# Side-chain preferences of a nanobody designed against TsaE

The target is tRNA threonylcarbamoyladenosine biosynthesis protein TsaE.

Target sequence: MSTLKIESLDKIHEAAKEFIAGMDDRTVFAFYGPMGAGKTTFIKAICEELGVEDVINSPTFAIINEYRSDTTGELIYHFDFYRINKLSEAEDIGTEDYFYSGALCFIEWPEKIDELLPGDVVDVTISENPDGSRTVEVK

Starting nanobody, numbered sequentially along the chain: QWQLVESGGGLVQAGGSLRLSCTASGFTFSDYDMGWYRQTAGNEREWVAFIFGSGYKRYADSVKGRFTISRDNAKNTVYLQMNSLKPEDTAVYYCAAVDSGTKEFSWGQGTPVTVSS

Co-folded model of the target and the binder:
């Protein structure tokens, strides 16, 4: 369990580097927090620090965004389940196969698909502080 | 004035081990992420292992469990320990330094590794 702080938008890449330093050999990260807490922005910063410059699959309203690291050539997946209404929608696109693939997976709105999450998923909670900074708890 | 120099390549029998070194000069080593890549004739350069400035490490599936990347920032050196070598590991191995901000690559000249049956 660890805690880090996103002091401001200007410092988000420093926070992303700190997050990456603590990932160890874990690959599936579930991001919790209210809309507007900065989950998407932080995940994009993490991906950029991992070498992502271009999105291979970036259609508007995509549930699964596939990125490739220009540094390693690895595929990295960013899930956003905000818009699904039924668990079967996540099941039908093969969501679980990604979680067990060994690829890095960053998941927004994981509560929409709680039953599909692997047992060793890493819970990441982002909350906004009164001064506008964010606290990130990694369990 | 910056430079990356690989060493430690050579001929080794299958099942053997080699340790590659890559020493950087002319820049602050700790500000860079470092990687090892390899290339066979007629093919694109492929990623092998990567170590971030923080010490976080990633490996290509083909070498996972056999190769270990490490860095010594005091010596401006990144290492690749290659164990259980296979003929398929035969290649020219290149060290790269990647600016963590710009993502620009700086390459060494390469060190050849040949794994014989």
């Amino acid at each position: 369990m660890s805690t880090l702080k996103i002091e401001s938008l200007d410092k988000i890449h420093e926070a992303a580097k700190e997050f990456i330093a603590g990932m160890d050999d874990r690959t599936v990260f579930a991001f919790y927090g209210p809309m507007g807490a900065g989950k998407t922005t932080f995940i994009k910063a993490i991906c950029e620090e991992l070498g992502v410059e271009d999105v291979i699959n970036s259609p508007t309203f995509a549930i699964i965004n596939e990125y490739r690291s220009d540094t390693t050539g690895e595929l990295i997946y960013h899930f956003d389940f905000y818009r699904i209404n039924k668990l079967s929608e996540a099941e039908d696109i093969g969501t679980e196969d990604y979680f067990y693939s060994g690829a890095l997976c960053f998941i927004e709105w994981p509560e929409k698909i709680d039953e599909l999450l692997p047992g060793d998923v890493v819970d990441v909670t982002i909350s906004e502080n009164p001064d506008g900074s964010r606290t990130v708890e990694v369990k | 004035q910056w430079q990356l120099v690989e060493s430690g390549g050579g001929l080794v029998q299958a099942g053997g081990s080699l340790r590659l070194s890559c020493t950087a000069s002319g820049f602050t080593f700790s500000d860079y992420d470092m990687g090892w890549y390899r290339q066979t004739a007629g093919n694109e350069r492929e990623w092998v292992a990567f170590i971030f400035g923080s010490g976080y490490k990633r490996y290509a599936d083909s070498v996972k469990g056999r190769f270990t990347i490490s860095r010594d920032n005091a010596k401006n050196t990144v290492y690749l320990q290659m164990n259980s070598l296979k003929p398929e590991d035969t290649a020219v191995y290149y060290c790269a330094a990647v600016d963590s901000g710009t993502k620009e690559f700086s390459w060494g000249q390469g060190t050849p590794v040949t794994v014989s049956s």

All structures and binding changes described here are computational predictions, not experimental observations.

## CDR2 and CDR3 side chains

The first candidate, Tyr56Ile+Lys103His, is predicted to bind more weakly than the starting nanobody. Before mutation, Tyr56 in CDR2 rests against target Ile20 and Met23, and Lys103 in CDR3 forms a hydrogen bond with the backbone of target Glu49. The candidate cannot be placed reliably on the target, so its contacts are unknown, and the two mutations' effects cannot be separated. The starting sequence remains the template, the best design so far and the basis for the next candidate.

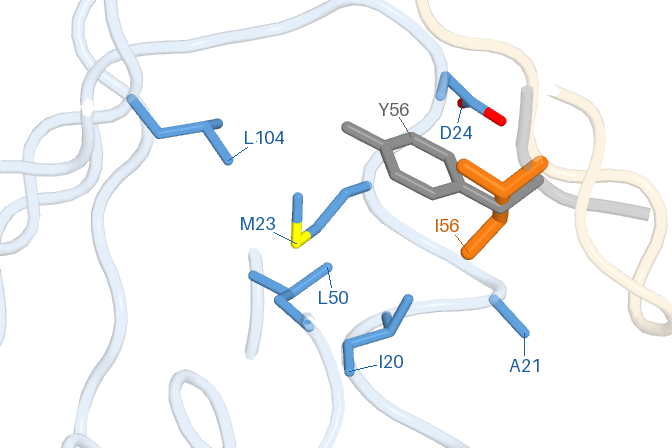
Tyr56Ile is shown with the old side chain in gray, the new one in orange, and target residues including Ile20, Met23 and Leu50 in blue. Dashes in these pictures mark polar contacts in a single prediction; the text follows the consensus of the predictions, so the two can differ.

Val98Trp, in CDR3, is predicted to be advantageous. Valine only grazes target Thr71, whereas tryptophan lies against both Asp70 and Thr71 in that target loop. The broad indole ring probably covers surface that valine cannot reach. Elsewhere, binder Tyr56 gains a contact with target Leu50. Trp98 is carried into the template.

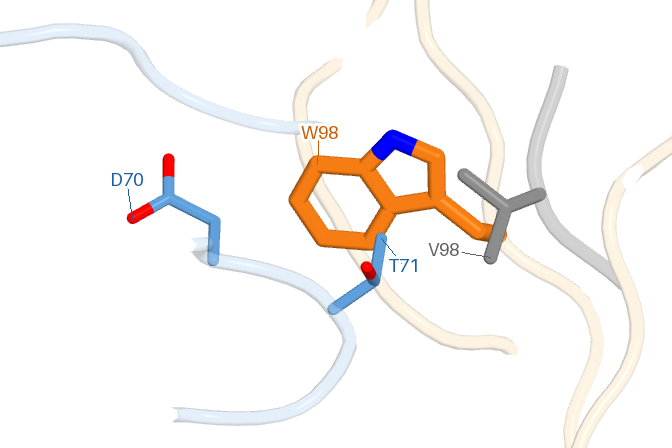
Val98Trp is shown beside target Asp70 and Thr71.

With Phe105Leu, predicted affinity falls sharply. Phe105 in CDR3 sits against target Thr71, and the leucine variant yields no dependable model of the complex. Leucine is still hydrophobic, which suggests that the size or flat face of the ring matters here. The template keeps Phe105.

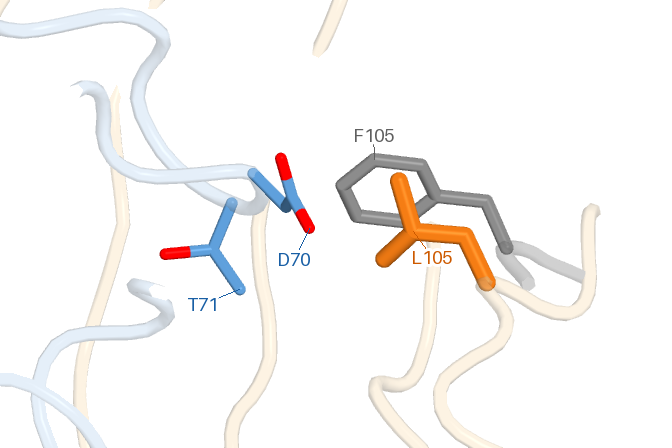
Phe105Leu is shown with target Asp70 and Thr71.

Tyr56Lys is predicted to be severely damaging. In the template, Tyr56 covers a hydrophobic patch formed by the target's helical residues Ile20, Met23 and Leu50. The candidate's binding mode is uncertain, but a flexible, charged side chain is plausibly a poor substitute for a ring on this nonpolar surface. The mutation is dropped.

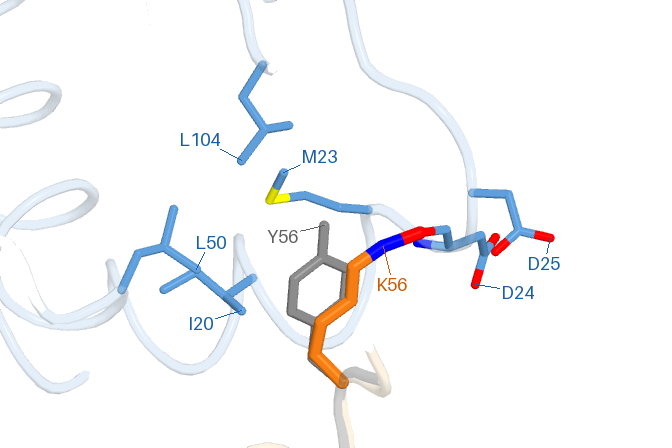
Tyr56Lys is shown among target residues including Ile20, Met23, Asp24 and Leu50.

The CDR2 mutation Arg58Lys is predicted to make the nanobody bind much more weakly. Arg58 forms a salt bridge with Glu74 on a target strand, and no reliable arrangement emerges for lysine. Since both residues are positive, charge alone appears insufficient. Arginine's longer reach and its planar guanidinium group may suit this carboxylate better, and Arg58 stays.

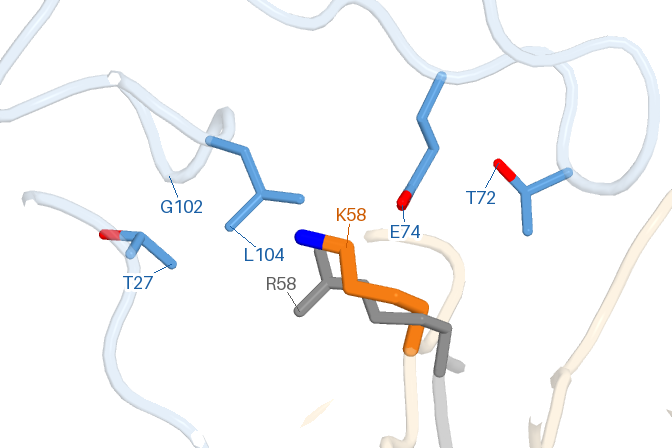
Arg58Lys is shown with target residues including Thr27, Thr72 and Glu74.

## CDR2 and the target helices

Predicted affinity falls with Tyr56Leu. The tyrosine's contacts with target Ile20, Met23 and Leu50 cannot be compared with those of leucine, because the new complex is not modelled with confidence. The penalty is smaller than for lysine, consistent with a patch that prefers nonpolar groups to charged ones but is best covered by a large aromatic ring. The template is unchanged.

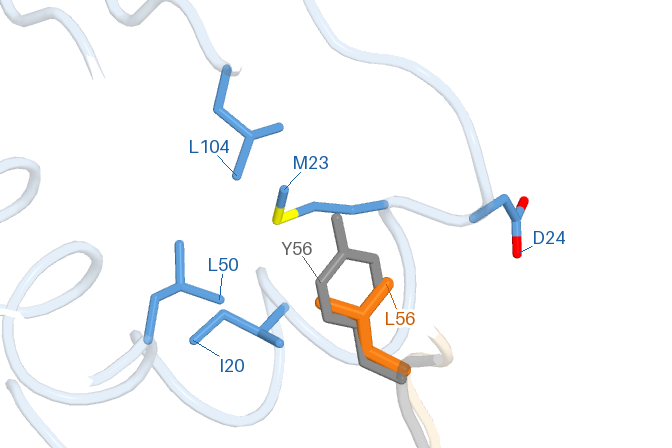
Tyr56Leu is shown near target Ile20, Met23 and Leu50.

Ser54Val is predicted to bind much more tightly. Ser54 in CDR2 touches target Ala21, and valine keeps that contact while also reaching target Lys17, one helical turn away. Its branched, nonpolar side chain probably fits the alanine methyl group and the aliphatic part of the lysine better than a small hydroxyl does. Val54 joins Trp98 in the template.

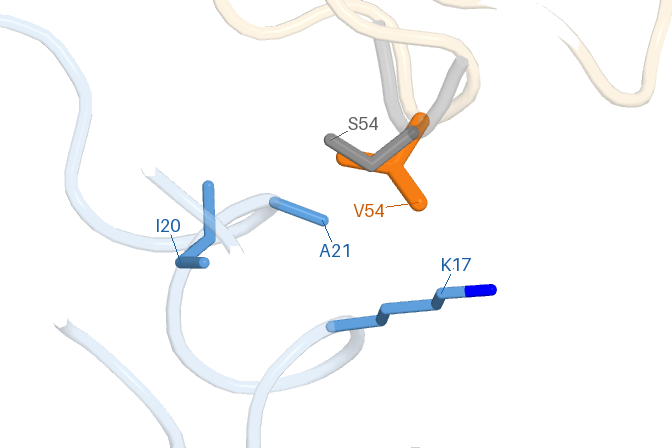
Ser54Val is shown with target Lys17, Ile20 and Ala21.

## Contacts across the CDRs

Asp33Asn+Phe105Gln is predicted to be strongly damaging. Asp33 in CDR1 has only marginal contact with target Glu49, while binder Phe105 lies against target Thr71. How the candidate would dock is unresolved. Exchanging the ring for a polar amide is a plausible cause, given the result for Phe105Leu, although Asp33Asn may contribute. Neither mutation is kept.

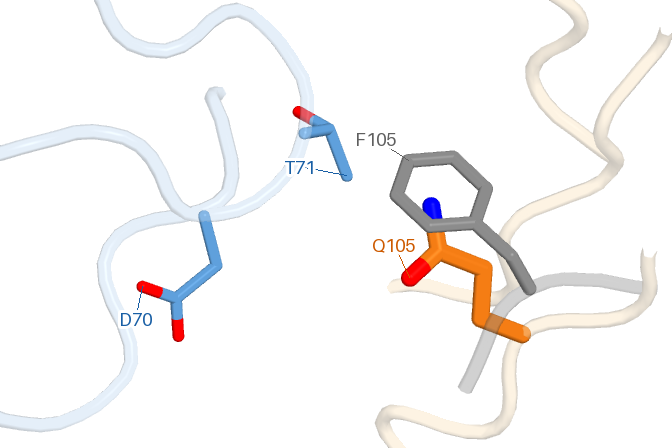
Phe105Gln is shown beside target Asp70 and Thr71.

For Phe52Val+Arg58Lys, predicted affinity falls steeply. In the template's CDR2, Phe52 contacts target Leu50 and Arg58 pairs with target Glu74, but the candidate has no trustworthy bound structure. Arg58Lys alone already carries a large penalty, so this result says little about valine at position 52. The template stands.

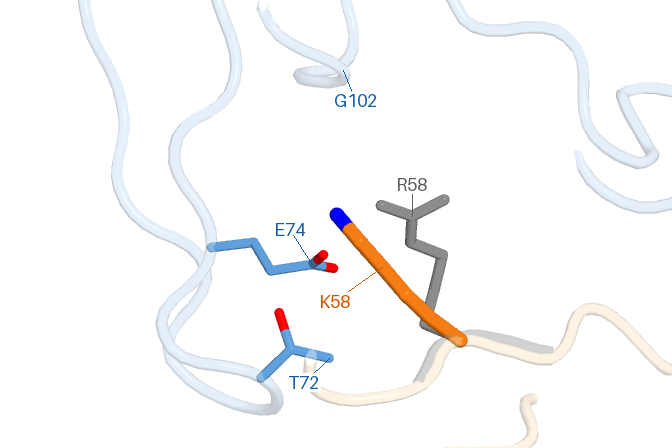
Arg58Lys is shown with target Thr72, Glu74 and Gly102, with the variant superimposed on the earlier design's pose.

Phe52Met+Tyr56Leu is predicted to bind more weakly. Met52 contacts target Ile20 instead of Leu50. Leu56 keeps target Ile20 and gains Asp24, but loses Met23 and Leu50. Binder Val54 also picks up target Ile20. Neither mutated position now covers target Leu50, and the shift toward Ile20 apparently does not compensate. Both aromatic residues remain in the template.

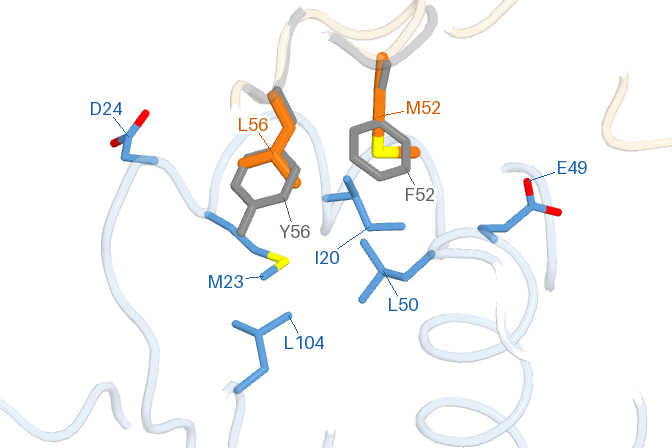
Phe52Met+Tyr56Leu is shown with target residues including Ile20, Met23, Asp24 and Leu50.

The CDR2 pair Tyr56His+Tyr59Phe is predicted to be damaging. His56 still meets target Ile20 and Met23 but no longer Leu50, while binder position 59 only brushes target Glu74 with either side chain. Poorer coverage of the hydrophobic patch by the smaller, more polar imidazole is a likely explanation, though neither mutation is tested alone. The pair is not carried forward.

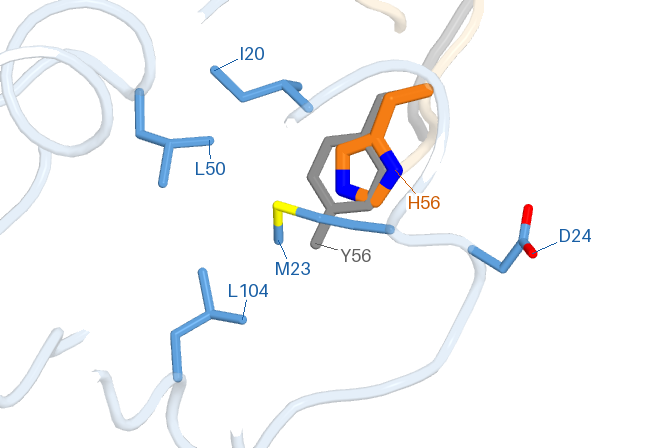
Tyr56His is shown near target Ile20, Met23 and Leu50.

## The surface around target Leu50 and Thr71

Predicted affinity rises with Phe52Tyr+Gly53Ser. Tyr52 preserves the ring's contact with target Leu50 and adds hydrogen bonds to the Leu50 backbone and to target Thr71, linking a helix and a loop of the target. Its CDR2 neighbor at position 53 makes no persistent target contact as either glycine or serine. The tyrosine hydroxyl is the likelier source of the gain, but an effect of Ser53 on loop shape cannot be excluded. Both mutations enter the template.

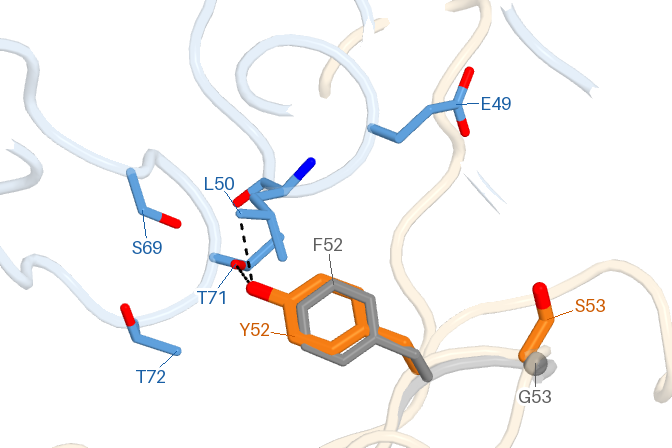
Phe52Tyr+Gly53Ser is shown with target residues including Glu49, Leu50 and Thr71.

Asp33Ser+Tyr52Phe is predicted to bind far more weakly. Phe52 still lies against target Leu50 but lacks the hydrogen bonds to that residue's backbone and to target Thr71. Binder position 33 also loses its faint contact with target Glu49. The result fits an important role for the tyrosine hydroxyl, without separating it from the CDR1 change. The template retains Asp33 and Tyr52.

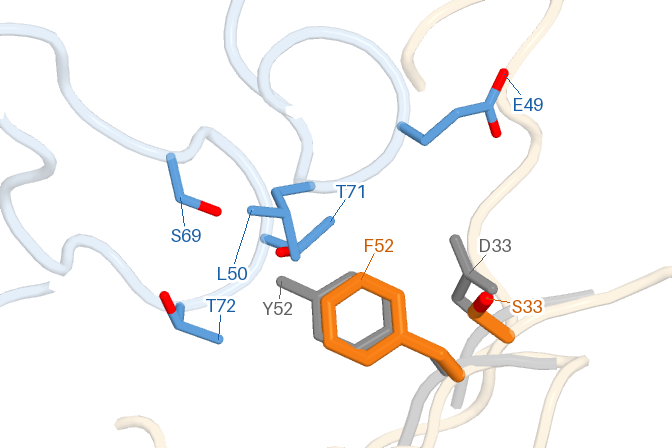
Asp33Ser+Tyr52Phe is shown near target Glu49, Leu50 and Thr71.

A large fall in predicted affinity accompanies Phe50Ile+Phe105Tyr. Phe50 in CDR2 spans target Thr71 and Thr72, whereas isoleucine reaches only Thr72. Tyr105 stays against target Thr71 and adds a hydrogen bond to its backbone, but binder Tyr52 loses its own hydrogen bond to Thr71. The disturbed fit around this threonine seems to outweigh the new bond, although neither mutation can be singled out. Both are discarded.

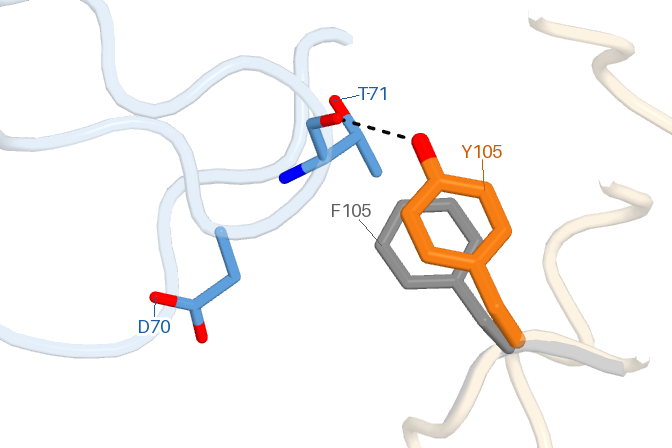
Phe105Tyr is shown with target Asp70 and Thr71.

Asp33Tyr+Tyr52Ser is predicted to be highly damaging. The candidate cannot be positioned with confidence, so its contacts offer no explanation. Serine is probably too short to reproduce the ring contact and hydrogen bonds that Tyr52 makes around target Leu50 and Thr71. A bulky Tyr33 might also crowd the area where binder Asp33 skims target Glu49. The template does not change.

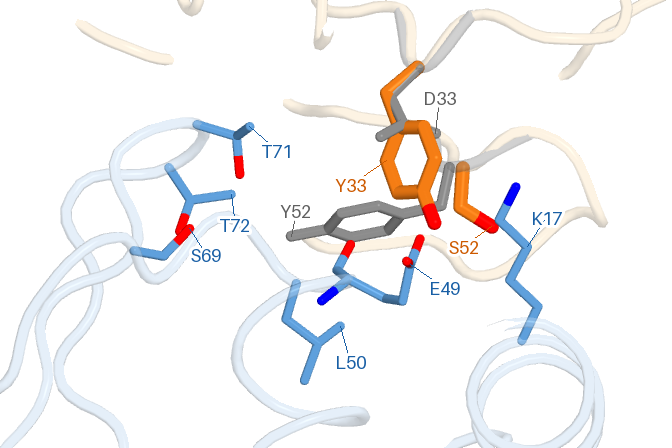
Asp33Tyr+Tyr52Ser is overlaid on the earlier design's pose, with target residues including Glu49, Leu50 and Thr71.

## The interface as a whole

The best design carries Phe52Tyr+Gly53Ser+Ser54Val+Val98Trp. It is predicted to bind much more tightly than the starting nanobody, and its interface is modelled with confidence.

Final sequence: QWQLVESGGGLVQAGGSLRLSCTASGFTFSDYDMGWYRQTAGNEREWVAFIYSVGYKRYADSVKGRFTISRDNAKNTVYLQMNSLKPEDTAVYYCAAWDSGTKEFSWGQGTPVTVSS

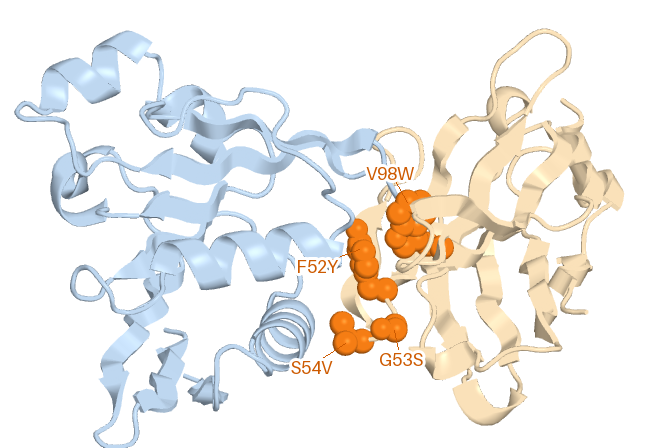
The whole final complex is shown with the target in pale blue, the binder in pale orange, and the side chains that differ from the start as orange spheres.

The predictions favor a binder that surrounds the target's Asp70 to Thr72 loop with aromatic side chains. Binder Phe50, Trp98 and Phe105 all meet target Thr71. From the framework, Tyr37 forms a hydrogen bond with that threonine's backbone, and Trp47 rests on target Thr72 and Glu74, though neither framework position is varied here.

On the target's helical surface, the favored binder residues are a compact hydrophobic Val54 against Lys17, Ile20 and Ala21, and a large aromatic Tyr56 over Ile20, Met23 and Leu50. Binder Tyr52 connects this surface to the loop through its ring and hydroxyl, and Arg58 supplies the salt bridge to target Glu74.

The predictions argue against smaller or charged side chains at binder position 56, loss of the ring at 105, and lysine in place of arginine at 58. On the less direct evidence of paired mutations, they also disfavor removing the ring at 50 or the tyrosine at 52. Matching a residue's charge or hydrophobicity appears not to be enough at this interface when its reach and shape are lost.